Client: The target is ribosome-recycling factor from Chloroflexota: MSGTVEERMGRAVEAFGKDLGGFRTGRASASLVEHITVDHYGAKTPLNQMAGISVPENTLLVVQPWDPSAIPAIEKALNNAQLGMTPAVDGNIIRLRVPSMTEERRKDLVKQMGKRTEEARIEIRSARRDEQEAIKKLEKNKEIGEDDARRRLEALQKATDAKTAEIDRMAASKEREVLEG

The starting minibinder is: SDEDIEEQIEAVRRAVQEIAANGGEPNDEYDEVADQVLRLQFRLARRAADGDDEADAQANRVWLLLLQLLQ

Structure prediction before any mutation:
Amino acid sequence: MSGTVEERMGRAVEAFGKDLGGFRTGRASASLVEHITVDHYGAKTPLNQMAGISVPENTLLVVQPWDPSAIPAIEKALNNAQLGMTPAVDGNIIRLRVPSMTEERRKDLVKQMGKRTEEARIEIRSARRDEQEAIKKLEKNKEIGEDDARRRLEALQKATDAKTAEIDRMAASKEREVLEG
Amino acid sequence: SDEDIEEQIEAVRRAVQEIAANGGEPNDEYDEVADQVLRLQFRLARRAADGDDEADAQANRVWLLLLQLLQ
């Protein structure tokens, strides 16, 4: 049996949640660089296996190689990754400044994210519309009674409202995170 | 395809660099590039959430391009 309308709506909410959950919000994080591979003595090694990565400030990443002789290779790998961050070597550490957003640009990002939120709402409304048509067809064909059709349409509307509210809650939470970070 | 993803990342990287070289002011191309970068970010974030480590690294690269565009 293919998925029910509730399963279809649930997948739309889950997909939207995955989109938002993986979305970064402007703070420095080790995850931004930790998997960059460094050509170290002919072997490609992930950065996090050869350096400590710390975030002493919201916009600053510090890479401290276990072996300072690796600094030139790490600097080269960071430059080649084209991250929009220029590595700055300072003794035995490498500093990376994460670009920051102004309040105006944070609002622009929220507006652009709103396009995806609306797409998720459209997916929910489309699922509702398709199921509503199916229920009415079953009633017209006398495969279900009038009372049964009414109960199903009421349940459909409640599910639609619940899933839409869930999307709205997720979007509001992420937008708040973007605006405050 | 996965090869297509790396080409898309490079295409958006070049577009972001051109906007930055042109003073960084929003224009018609800015909105289109921002939309392209965001859609690529969402696609990669979904794959990363499903356990694709390569997509996770790609999402980080694309997210930093978005920050460069929005600064």

Consultant: All structures and mutation effects discussed here are inferred from computational predictions, not measured.

Client: The first candidate is Q41L, in the binder's second helix, where the glutamine rests against target F23. What happens?

Consultant: It is predicted to strengthen binding and is carried forward. L41 lies against target G22. Glycine leaves the backbone exposed, and a nonpolar side chain may cover it more favorably than an amide does.

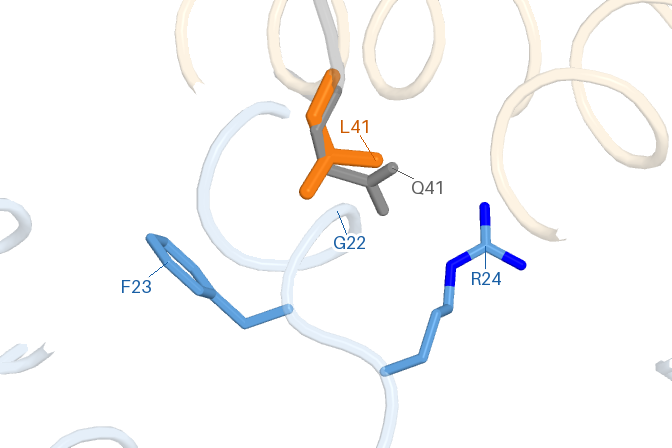
Q41L beside target G22, F23 and R24, with the old side chain gray, the new one orange and target residues blue. Throughout, dashed lines are the polar contacts of just the one model drawn; the text follows the consensus of the predictions, so the two can differ.

Client: What about D56G/L67T, in the third helix? D56 forms a salt bridge with target R24, and L67 contacts target P99 and M101.

Consultant: Predicted binding is greatly reduced, with no reliable bound arrangement. Losing a charge pair, placing glycine in a helix or shrinking a hydrophobic contact could each be responsible.

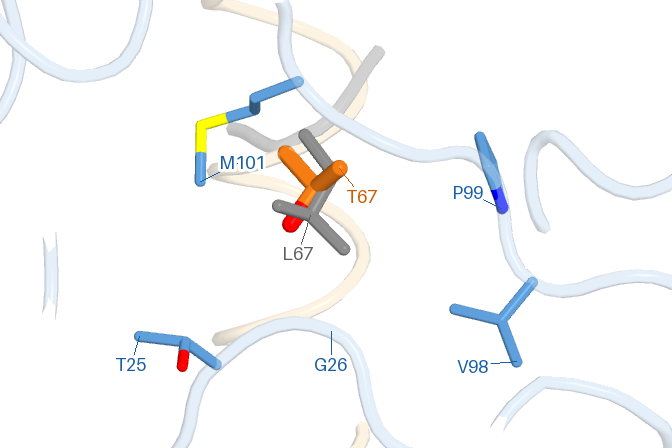
L67T with target V98, P99 and M101.

Client: Next is L41Q/L64M. L41 covers target G22, while L64 sits among target L32, L83 and M85.

Consultant: This is expected to be a much weaker binder, and its placement is uncertain. It undoes the earlier gain, and flexible methionine may fit the hydrophobic patch less well, though L64M is not tested alone.

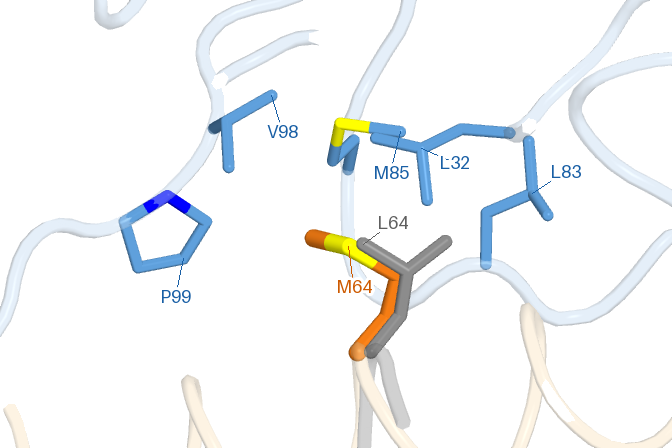
L64M among target L32, L83 and M85.

Client: And W63E? The tryptophan contacts target F23, R24, T25 and L109, and hydrogen-bonds to the T25 backbone.

Consultant: It is predicted to impair binding severely, leaving no dependable complex. Glutamate probably cannot replace the ring's broad packing, and would bring a charge into partly nonpolar surroundings.

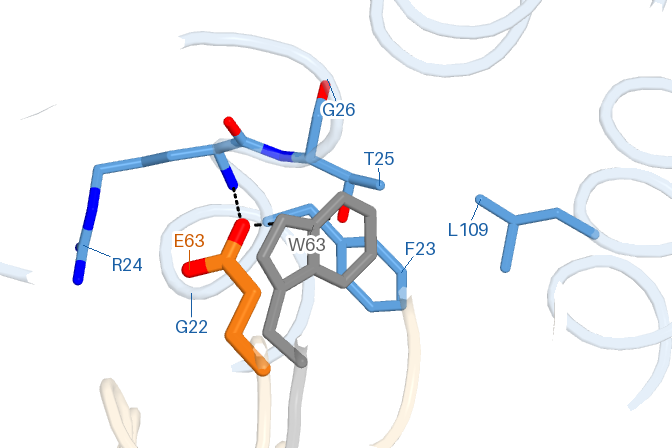
W63E with target F23, R24, T25 and L109.

Client: How does R46L fare? This second-helix arginine forms a salt bridge with target D19, but also lies near the positive target R116.

Consultant: Predicted binding drops sharply, and the binder has no clear placement. The pairing with D19 seems to outweigh any repulsion from R116.

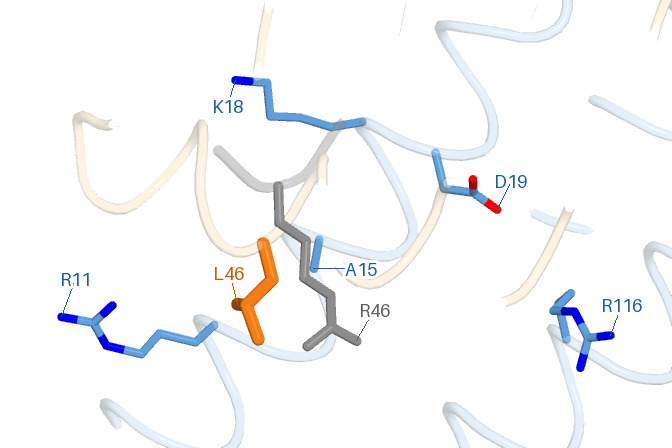
R46L near target K18, D19 and R116.

Client: Consider Y30K/F42E, both in the second helix. Y30 hydrogen-bonds to target R105, and F42 lies against target D19, F23 and R116.

Consultant: The pair is predicted to weaken binding greatly, with no trustworthy docking. Both aromatic rings are lost, and the replacements could face like charges, lysine by R105 and glutamate by D19. Their separate effects are unknown.

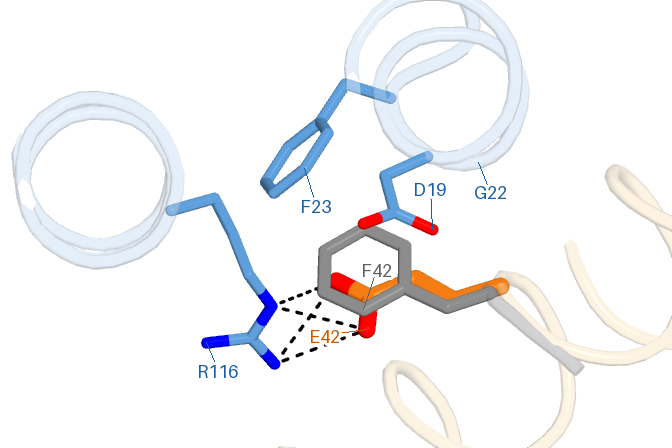
F42E with target D19, F23 and R116.

Client: What of R46A/A49M? R46 pairs with target D19, and A49 touches target K18.

Consultant: A far weaker binder is expected, without a settled position on the target. Losing the salt bridge may be enough, as R46L suggests, so this says little about methionine at 49.

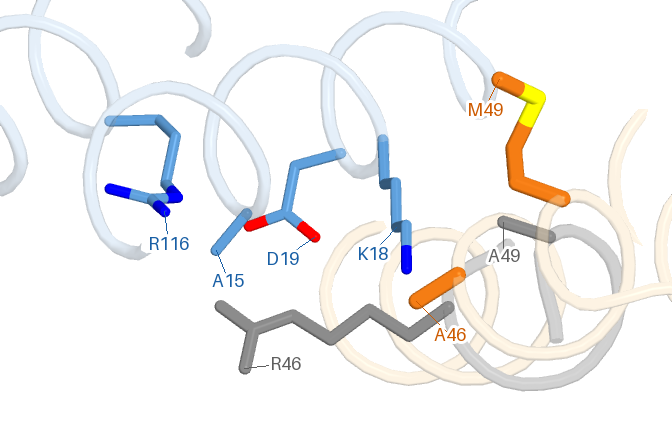
R46A/A49M near target K18, D19 and R116.

Client: Then D35N/R46Y/L67Q? D35 grazes target Q112, R46 pairs with target D19, and L67 meets target P99 and M101.

Consultant: Predicted binding is much reduced, and no convincing complex emerges. Tyrosine cannot supply the positive charge, and glutamine makes a hydrophobic contact polar. Either could matter, and D35N cannot be judged separately.

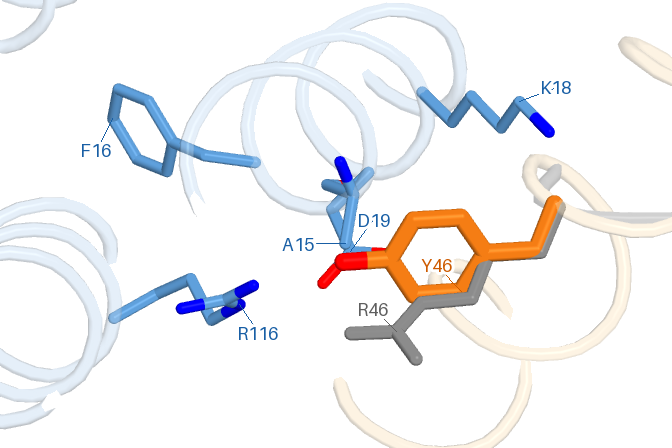
R46Y, laid onto the earlier design's pose, near target K18, D19 and R116.

Client: How about Y30F/N60D? Y30 hydrogen-bonds to target R105. N60, in the third helix, hydrogen-bonds to target R24 and the S31 backbone, and touches target L32.

Consultant: Predicted binding is improved, making this the best design so far. D60 forms a salt bridge with target R24 and hydrogen-bonds to target S29 and S31, while F30 only brushes R105. The new charge pair is a plausible cause, although neither mutation is tested alone.

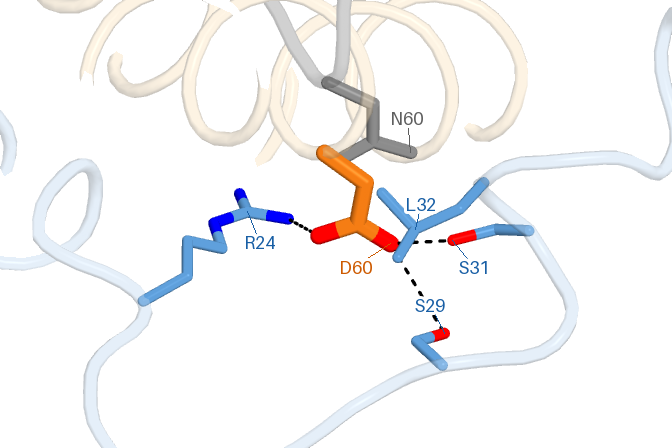
N60D with target R24, S29, S31 and L32.

Client: From there, what does R39L/D60S do? R39, in the second helix, forms a salt bridge with target E119, and D60 pairs with target R24.

Consultant: It is predicted to impair binding heavily, and the binding geometry becomes uncertain. Both replacements remove a charge pair, which may explain the loss without showing which matters more.

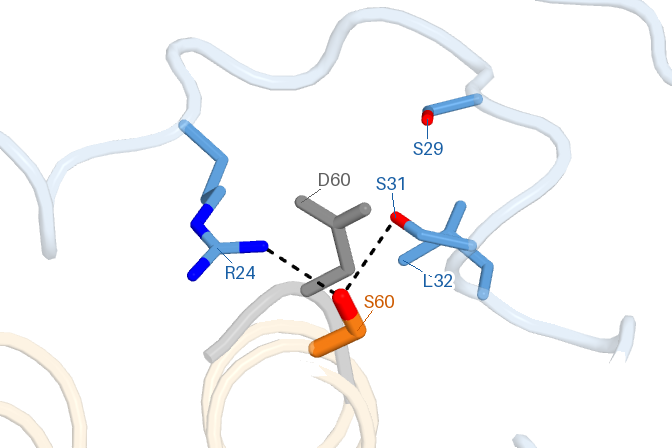
D60S with target R24, S29, S31 and L32.

Client: And L41F/R46L? L41 rests on target G22, and R46 pairs with target D19.

Consultant: This is expected to bind far more weakly, with no reliable placement. R46L already has a large predicted cost on its own, so phenylalanine at 41 remains an open question.

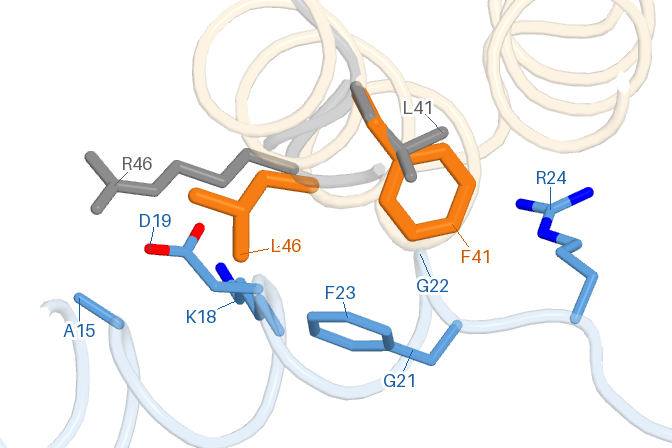
L41F/R46L, laid onto the earlier design's pose, with target D19, G22 and F23.

Client: What about D4E, in the first helix? D4 has no consistent contact with the target.

Consultant: Predicted binding is essentially unchanged, so the mutation is not kept. E4 makes no consistent contact either, as might be expected for a conservative swap away from the interface.

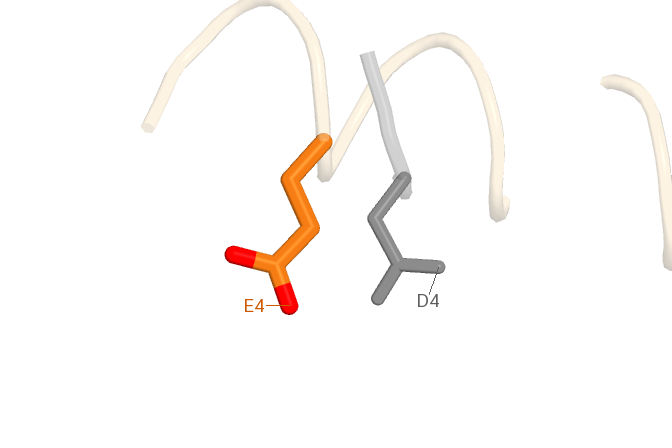
D4E, with no target residue close enough to be drawn.

Client: Next comes R13L/L70Y. R13, in the first helix, hydrogen-bonds to target Q82. L70, at the end of the third, contacts target M101, R105 and L109.

Consultant: Together they are predicted to improve binding, and both are carried forward. L13 still touches Q82, without the hydrogen bond. Y70 keeps the leucine's contacts and also reaches target D108, while binder L66 gains contact with target L109. The larger ring may cover this helical surface better, though its contribution is not isolated.

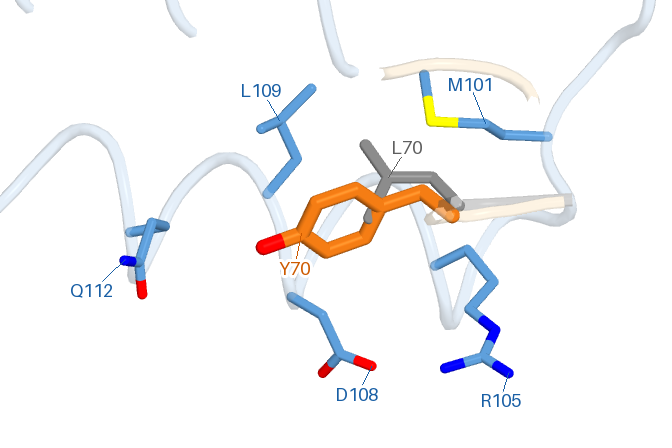
L70Y with target M101, R105, D108 and L109.

Client: What happens with L13R/L38A/A57R? L13 touches target Q82, L38 in the second helix contacts target F23 and Q112, and A57 in the third skims target S31.

Consultant: This is expected to be a stronger binder and becomes the best design so far. The restored R13 touches Q82, R57 reaches target H35, and A38 scarcely meets Q112. Binder D35 now hydrogen-bonds to Q112 and forms a salt bridge with target K115, and binder L41 gains F23, although some hydrogen bonds to target R24 and S31 disappear. The smaller residue at 38 may let its neighbors approach, but the credit cannot be divided.

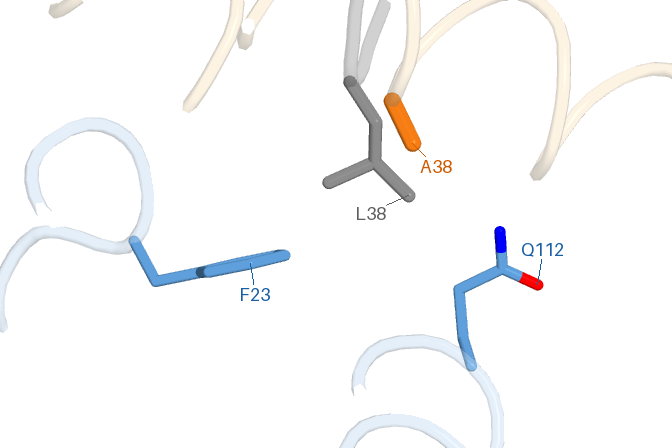
L38A with target F23 and Q112.

Client: And A45N, in the second helix? The alanine lightly touches target K18, D19, G21 and G22.

Consultant: It is predicted to weaken binding greatly. N45 hydrogen-bonds to the D19 backbone and presses against D19 and G22, but binder L41 loses G22, R46 loses its packing against D19, and D35 loses its hydrogen bond to target Q112. The extra bulk probably disturbs a close fit, costing more than the new bond provides.

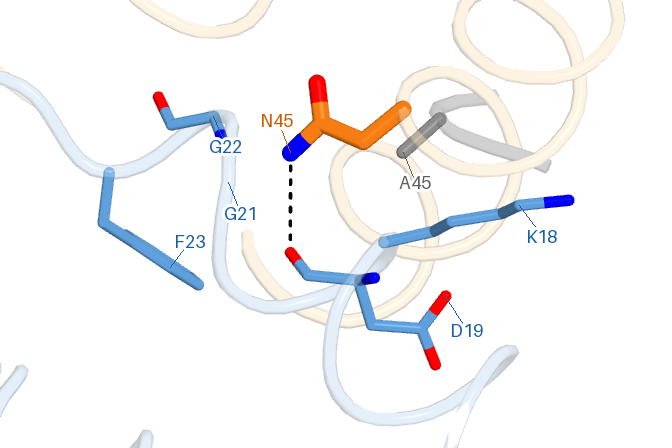
A45N with target K18, D19, G21 and G22.

Client: Which design is best overall?

Consultant: The one reached with L13R/L38A/A57R, which differs from the start by Y30F/L38A/Q41L/A57R/N60D/L70Y. It is predicted to bind far more strongly than the start, with a confidently modelled interface.

Its sequence is: SDEDIEEQIEAVRRAVQEIAANGGEPNDEFDEVADQVARLLFRLARRAADGDDEADRQADRVWLLLLQLYQ

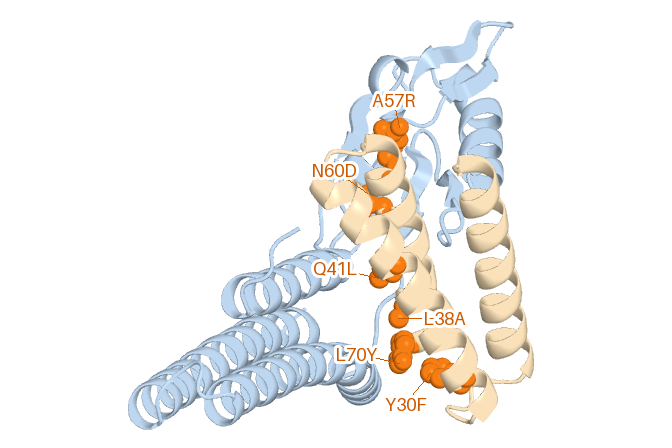
The whole final complex, with the target pale blue, the binder pale orange and side chains that differ from the start as orange spheres.

Client: What does this target want from a binder?

Consultant: The predictions favor hydrophobic packing around target G22, F23 and L109, supplied by binder L41, F42, W63 and L66. Binder L64 and L67 extend it to target L83, P99 and M101, and Y70 covers target M101, D108 and L109. Around this they favor complementary charges: binder R46 for target D19, D56 and D60 for target R24, D50 for target K18, and D35 for target K115. Alanine appears to suit binder position 45, and possibly 38.

Single mutations give the clearest support for leucine over glutamine at 41, tryptophan at 63, arginine at 46 and a small residue at 45. The other preferences rest on combined mutations or modelled contacts. The predictions argue against putting charged or polar groups in the hydrophobic contacts, removing the charge facing target D19, and adding bulk at binder position 45, even for a new hydrogen bond.